# Mutating a minibinder against a bacterial plasmid stabilization protein

The target is a plasmid stabilization protein from bacteria.

Target sequence: MVWGVLYHPEVRDDLDQLGAAAANRILDVIEERIINGEPDKSGKPLRASLAGCRRIRTGDTRIVYRVDGKAIQVLIVAVGARRDKEVYDAAERRL

Starting binder sequence: NLNGESKMSPRSRREAKYDLKKAKKLAKKVIKRFPQAKKELEKAKKRVKEEAGSLLPVLLYYHAAKRLGKEHEEEARAQ

Modelled complex:
């Protein structure tokens, strides 16, 4: 199954701040674990204000996303490195 | 620099330029081999021009070329 992926507009700034090498690795993970993967079973489900979102951790980075299983689509809500709380705070503000 | 241009560092700009060169080269090969990929890849290339100074459209262009090349290769083998 191949999933469609949409990016929240502010993810552009997230990736620009992380830099090209990190951004490229994140897109590789999105391709493997989301587009061609099982995003509705992969990653850790989040709770409270982020209920309905999931998180993939890869090395120093976190990818917060939301799955629409009926549309077979995923919204990438936020990406960030090392400071887990900052990426979750960003995701909360964007939803 | 916040004057409405890219928020990328000079290093990231250099790496994005390299990634764009890779994306153009791969997209040309994929379109030549699988002409049905042309529409999506030209659309992705257009977004790079429209959003100059952002990493995402450059990386999406590169990753689309990789993905479409792989998908059409697999379809060809399945026949």
């Amino acid at each position: 199954m191949v999933w469609g992926v949409l990016y929240h507009p502010e993810v552009r700034d997230d990736l620009d701040q992380l830099g090209a090498a990190a951004a490229n690795r994140i897109l590789d993970v999105i391709e493997e674990r989301i587009i061609n993967g099982e995003p509705d079973k992969s990653g850790k489900p989040l709770r409270a204000s982020l209920a309905g979102c999931r998180r993939i951790r890869t090395g120093d980075t976190r990818i917060v996303y939301r799955v629409d299983g009926k549309a077979i689509q995923v919204l990438i809500v936020a990406v960030g490195a090392r400071r887990d709380k900052e990426v979750y705070d960003a995701a909360e503000r964007r939803l | 620099n916040l004057n409405g241009e890219s928020k990328m560092s000079p290093r990231s700009r250099r790496e994005a330029k390299y990634d764009l060169k890779k994306a153009k080269k791969l997209a040309k090969k994929v379109i030549k081999r699988f002409p049905q990929a042309k529409k999506e890849l030209e659309k992705a290339k257009k977004r790079v021009k429209e959003e100059a100074g952002s990493l995402l459209p450059v990386l999406l262009y590169y990753h689309a070329a990789k993905r479409l090349g792989k998908e059409h290769e697999e379809e060809a083998r399945a026949q």

All structures and binding effects described here come from computation rather than experiment.

## 1. K7N/L55F/L56S

With the binder mutations K7N/L55F/L56S, predicted affinity falls sharply. In the starting binder, loop residue K7 rests against target D13. On helix 3, L55 covers target D16, G19 and A20, while L56 sits among target Y7, R12, L15 and L27. The candidate has no reliable modelled pose. Putting a small, polar serine into that largely nonpolar site is a plausible cost, though the three effects cannot be separated. The starting binder remains the parent sequence.

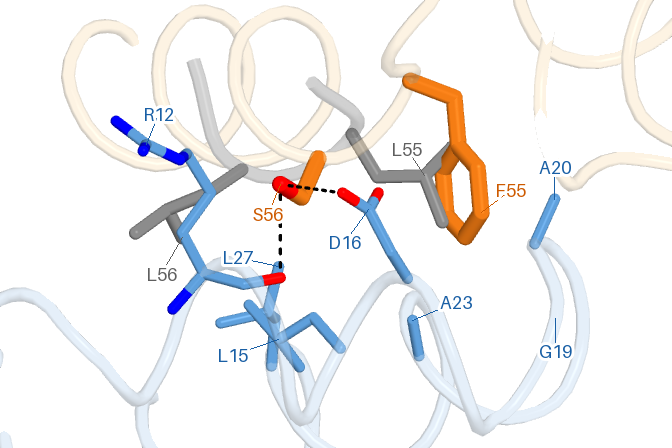
L55F and L56S near target L15, D16, A20 and L27, with old side chains gray, new ones orange and target residues blue. These views use one predicted model apiece and draw its polar contacts as dashes; a bond that most other predictions lack is treated as absent in the text.

## 2. M8I/E15F/L59Y

M8I/E15F/L59Y brings a large fall in predicted affinity. In the parent sequence, M8 touches target D16, E15 on helix 1 touches target A20, and L59 on helix 3 lies across target A23, N24 and L27. Tyrosine may be too bulky for the leucine's place, but the candidate's position is too uncertain to tell.

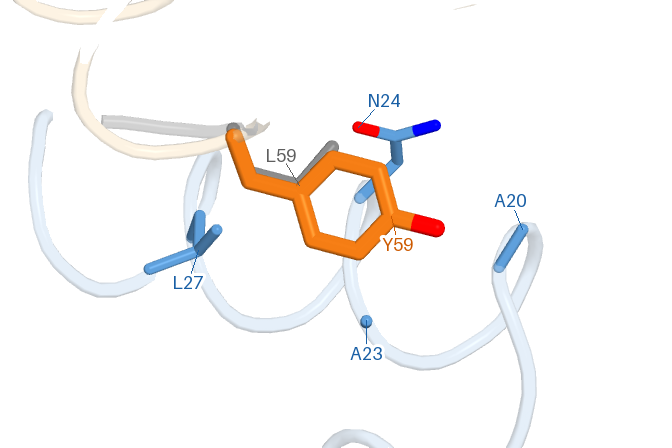
L59Y beside target A20, A23, N24 and L27.

## 3. L56F/H63R

For L56F/H63R, predicted affinity falls. On helix 3, R63 keeps the histidine's hydrogen bond to target N24 and adds salt bridges to target D28 and E31, while binder K66 loses its own bridge to D28. F56 gains a backbone hydrogen bond to target D16 but loses target L27. The losses may outweigh the new polar contacts, although neither mutation is tested alone.

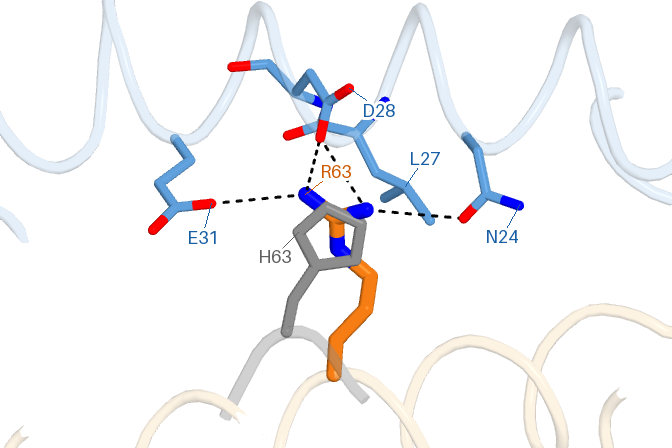
H63R with target N24, L27, D28 and E31.

## 4. K22Q/Q36N/H63N

The candidate K22Q/Q36N/H63N falls far below the parent sequence in predicted affinity and cannot be placed reliably on the target. Binder K22 and Q36 have no stable target contacts, so suspicion rests on position 63. Asparagine may be too short to bond with target N24 while also lying against L27 and D28, as histidine does.

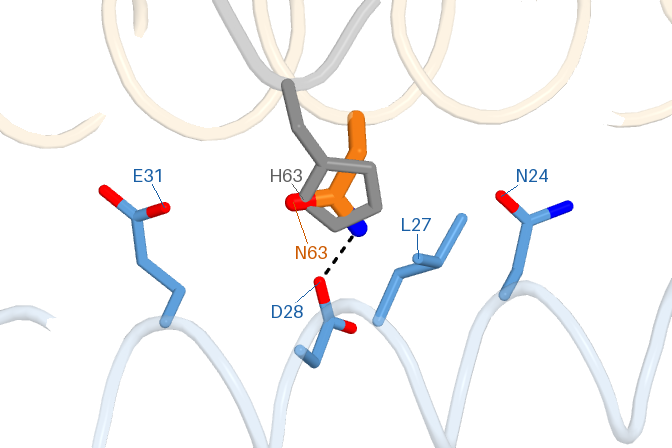
H63N with target N24, L27, D28 and E31.

## 5. S12F/E15M/L55K

With S12F/E15M/L55K, predicted affinity drops steeply, and no dependable pose emerges. Binder S12 only grazes target G19 and A20, whereas L55 lies against both and E15 against A20. Glycine and alanine offer little to a charged group, so lysine may be a poor cover for them despite the nearby target D16.

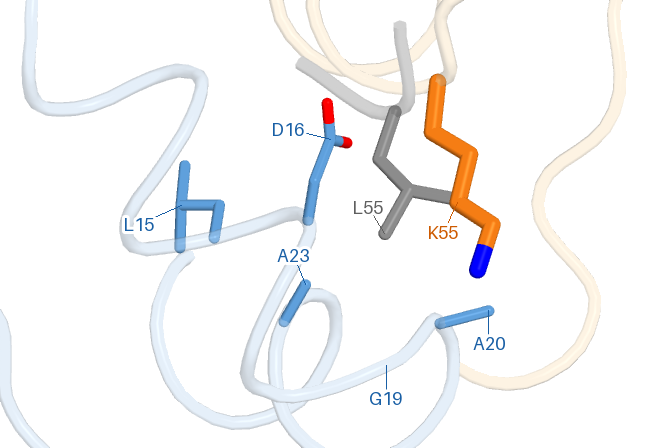
L55K beside target D16, G19 and A20.

## 6. S54Q/L56W

S54Q/L56W lowers predicted affinity greatly. Binder S54, in the loop before helix 3, only brushes target R12 and D16, but L56 is closely surrounded by target side chains. Tryptophan probably overfills that space, though there is no trustworthy pose to confirm it.

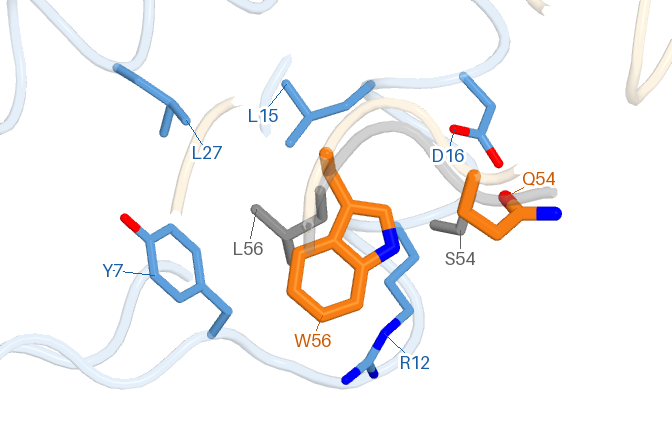
L56W and S54Q overlaid on the parent's pose, near target Y7, R12, L15, D16 and L27.

## 7. E15R/L55H/L56F

Under E15R/L55H/L56F, predicted affinity falls by a wide margin and the binding geometry becomes uncertain. The mutations alter two binder contacts with target A20, along with the leucine facing target L15 and L27. F56 still allows a defined pose in candidate 3, which suggests that R15 or H55 adds to the damage, or that R63 compensates there.

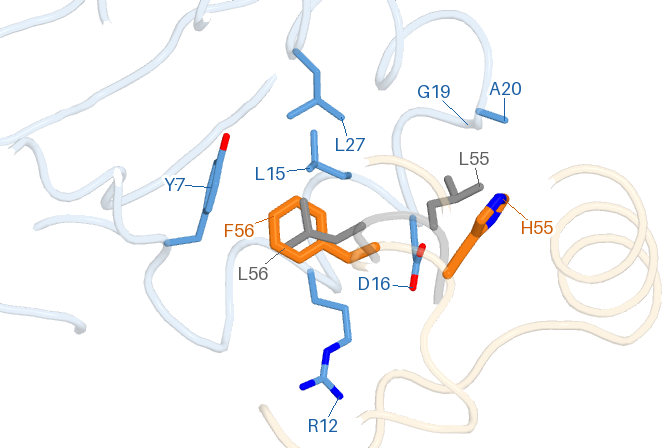
L56F and L55H among target Y7, L15, D16, A20 and L27.

## 8. D19Y/K39E/R77K

With D19Y/K39E/R77K, predicted affinity rises sharply. On binder helix 1, D19 hardly reaches target A20 and N24, whereas Y19 lies against both. The ring plausibly covers surface that a short, charged aspartate cannot. Binder positions 39 and 77 make no stable target contact before or after, so D19Y is the likeliest cause, though it is not isolated. All three mutations pass into the new parent sequence.

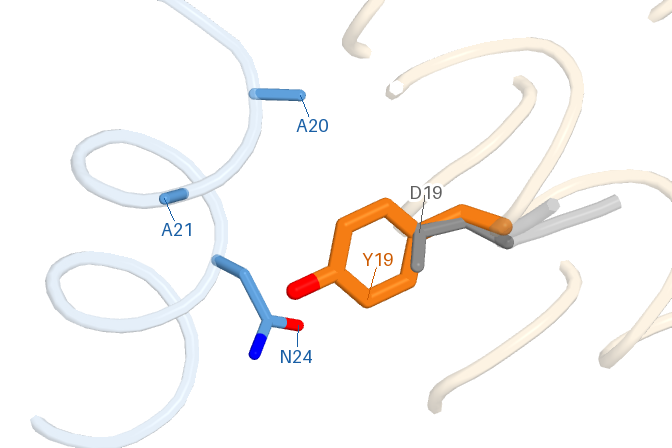
D19Y beside target A20, A21 and N24.

## 9. E15I/G53K/S54K

E15I/G53K/S54K sends predicted affinity far below that of the new parent sequence and leaves the pose unresolved. The original contacts are too light to explain this: E15 skims target A20 and A21, G53 target D16, and S54 target R12 and D16. Glycine may allow the binder's loop a shape that lysine disfavors.

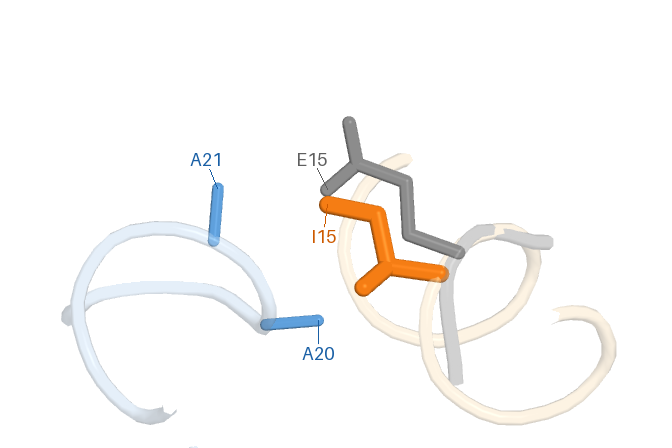
E15I overlaid on the parent's pose, beside target A20 and A21.

## 10. E15L/L55W

For E15L/L55W, predicted affinity declines. L15 meets target A20 and A21, and W55 extends to target A23 but lacks the leucine's backbone hydrogen bond to target D16. The binder shifts, gaining contacts that include a salt bridge from K66 to target E31. However, M8, Y19 and L56 lose target D16, A20 and Y7, respectively. The larger ring may win local contact by displacing its neighbors.

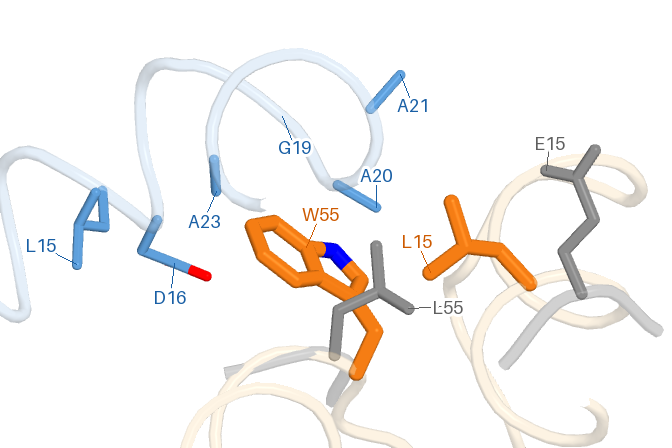
L55W and E15L near target D16, A20, A21 and A23, with the old binder overlaid on the new pose.

## 11. L56Y/L59M

The pair L56Y/L59M produces a fall in predicted affinity. Y56 retains target R12 and L15 and gains a backbone hydrogen bond to D16, but loses Y7 and L27. M59 keeps only target N24, giving up A23 and L27. New polar links, from binder S54 to target D16 and binder K70 to target E31, apparently do not repay the lost nonpolar packing.

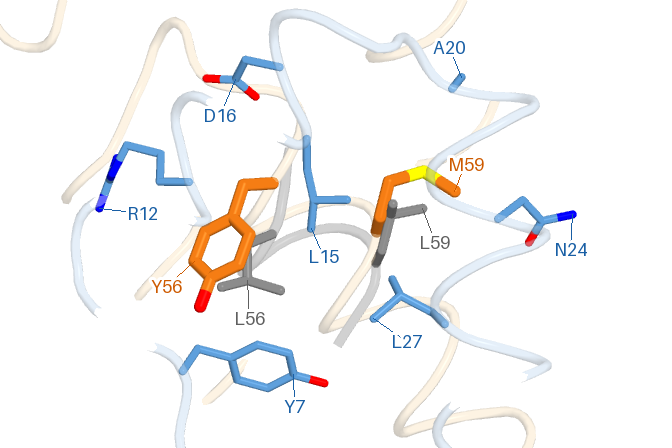
L56Y and L59M among target Y7, R12, L15, N24 and L27.

## 12. H63R/R67A

With H63R/R67A, predicted affinity rises. R63 still bonds to target N24 and lies against L27, and it adds a hydrogen bond to the L27 backbone and salt bridges to target D28 and E31. A long, positive side chain suits this acidic patch. A67 gives up only a glancing contact with target E31.

Elsewhere, binder S12 bonds to the backbone of target D16, and Y19 trades packing on target N24 for a hydrogen bond, while L56 loses target L27 and L59 loses target A23. The contrast with candidate 3, which also carries H63R, may reflect keeping L56, having Y19 or removing the nearby charge of R67. Both mutations join the parent sequence.

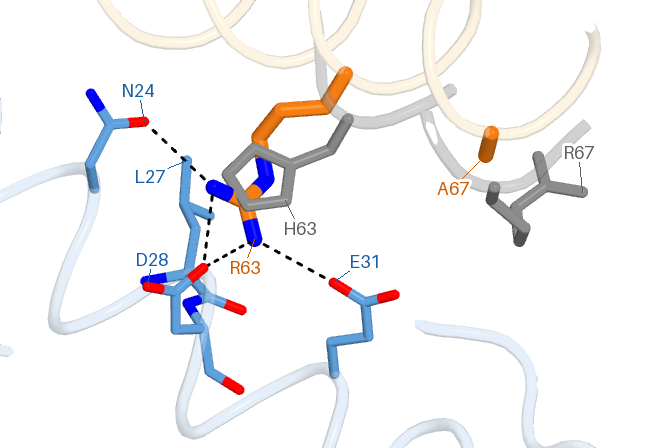
H63R and R67A with target N24, L27, D28 and E31.

## 13. R11V/E15L/E51D

R11V/E15L/E51D causes a steep fall in predicted affinity. L15 still touches target A20 but cannot make the glutamate's hydrogen bond to its backbone. On helix 2, the shorter D51 keeps the salt bridge to target R12 without lying against it. Binder position 11 has no stable contact either way. Binder S12, Y19 and R63 each lose a contact too, although R63 gains one to the backbone of target N24. Several small losses may add up.

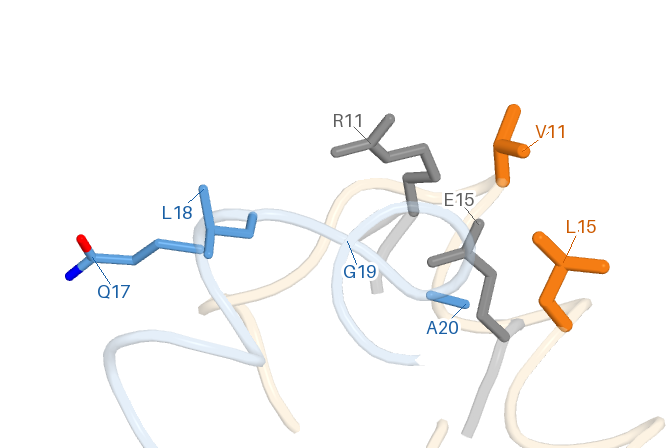
E15L and R11V near target Q17, L18, G19 and A20.

## 14. K7F/E51Q/R63N

With K7F/E51Q/R63N, predicted affinity falls heavily, and the modelled complex is unreliable. Binder K7 has no stable contact in this parent sequence, but E51 pairs with target R12, and R63 with target D28 and E31. Neutral amides cannot form those salt bridges, which probably weakens both ends of the interface.

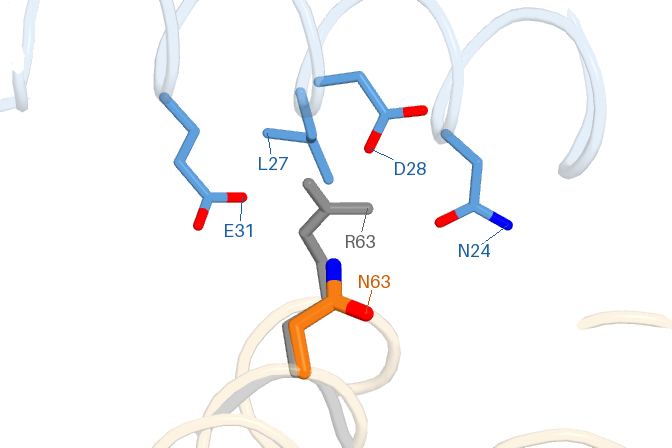
R63N overlaid on the parent's pose, with target N24, L27, D28 and E31.

## 15. R11F/R63Q

R11F/R63Q gives a much lower predicted affinity. Q63 touches target L27 and hydrogen bonds to D28, but the salt bridges and the bond to target N24 disappear. Binder S12 and Y19 also lose hydrogen bonds, while Y19, L56 and L59 regain some packing. Since position 11 still makes no lasting contact, the missing charge and reach of R63 are the likelier explanation.

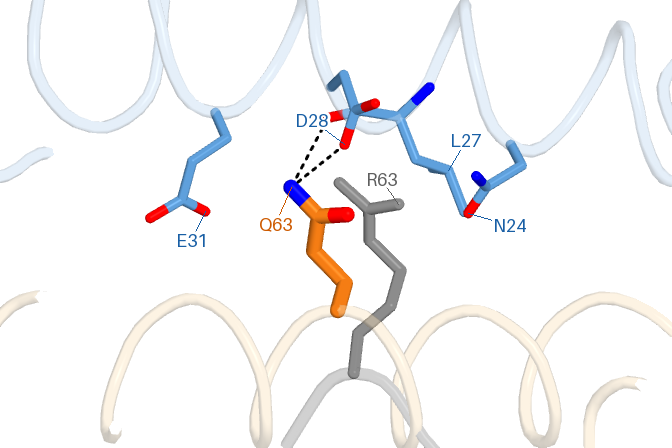
R63Q with target N24, L27, D28 and E31.

## 16. K7R/L60A

For K7R/L60A, predicted affinity falls sharply. R7 merely brushes target D13, A60 loses the leucine's faint contacts with target Y7 and L27, and binder L56 regains target L27. These modest changes do not explain so large a fall. L60 may support helix 3 or shield the nonpolar patch from water.

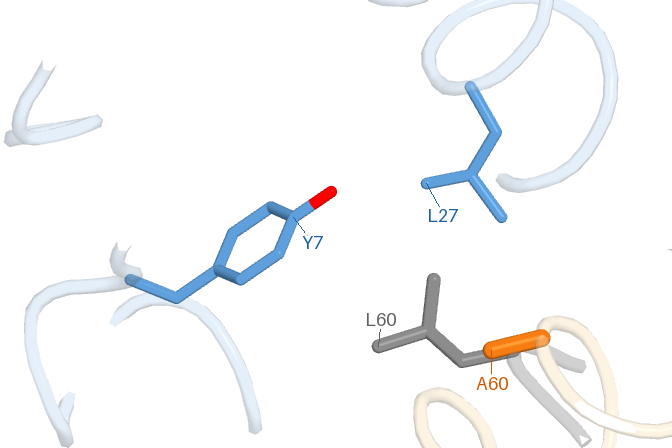
L60A near target Y7 and L27.

## 17. R11N/E15W/L56K

The combination R11N/E15W/L56K cuts predicted affinity severely and yields no credible pose. Binder R11 has no stable contact to lose, but E15 bonds to the backbone of target A20, and L56 nestles against target Y7, R12 and L15. Lysine there would put a positive charge beside both nonpolar surface and an arginine, a likely penalty.

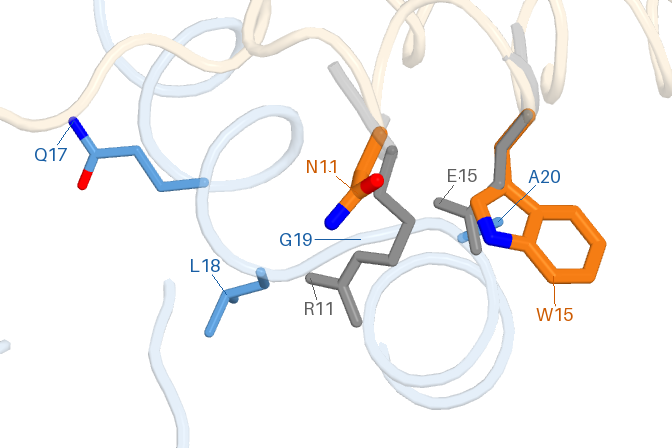
E15W and R11N overlaid on the parent's pose, near target Q17, L18, G19 and A20.

## 18. S12K/E51D/S54K

With S12K/E51D/S54K, predicted affinity falls steeply. K12 bonds to the backbone of target Q17 instead of D16 and touches Q17 and G19. K54 forms salt bridges with target D13 and D16, and binder L56 and L59 recover packing. These gains leave the fall largely unexplained. As in candidate 13, however, D51 keeps its salt bridge to target R12 but loses the packing, hinting that glutamate's length matters.

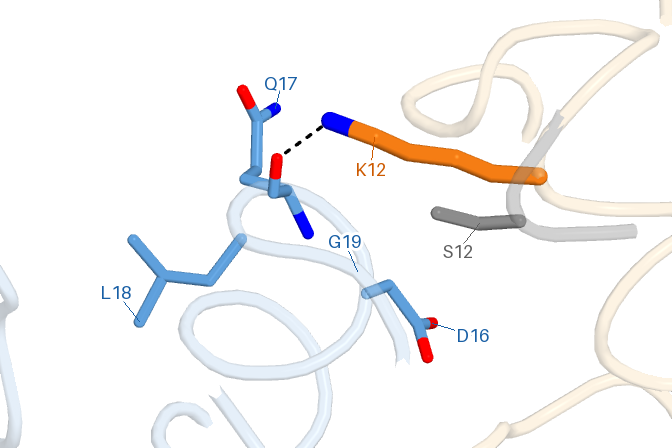
S12K beside target D16, Q17, L18 and G19.

## What the target wants from a binder

The best design is candidate 12, which carries D19Y/K39E/H63R/R67A/R77K. Its predicted affinity is far above that of the starting binder, and its interface is modelled with confidence.

Final binder sequence: NLNGESKMSPRSRREAKYYLKKAKKLAKKVIKRFPQAKEELEKAKKRVKEEAGSLLPVLLYYRAAKALGKEHEEEAKAQ

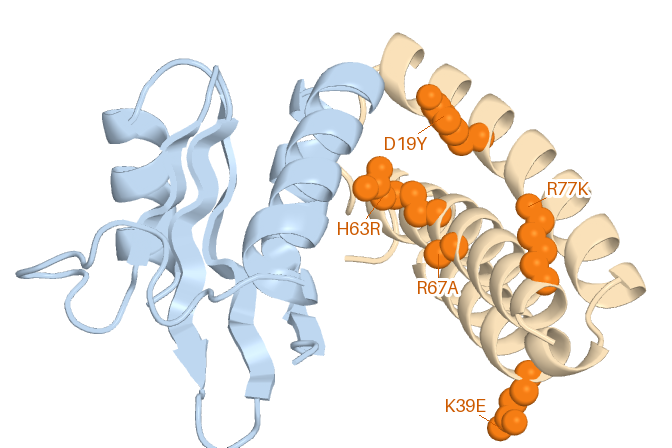
The final complex, with the target pale blue, the binder pale orange and side chains that differ from the start as orange spheres.

The predictions favor leucines at binder positions 55, 56 and 59. L55 covers target G19 and A20 and makes a backbone hydrogen bond to D16. L56 fits against target Y7, R12 and L15, and L59 against target N24 and L27. Neighboring L60 also seems worth keeping.

Around this center, they favor tyrosine at 19 against target A20 and N24, arginine at 63 to reach target D28 and E31, and glutamate at 51 alongside target R12. Binder S12 and E15 add hydrogen bonds to the target backbone, and M8 rests on target D16.

Because every candidate combines mutations, these preferences are inferences. The predictions argue against aromatic, polar or charged replacements for the central leucines, neutral amides at 63, a shorter acid at 51, and replacing E15 or the small loop residues G53 and S54. They also caution against adding salt bridges at the expense of existing packing.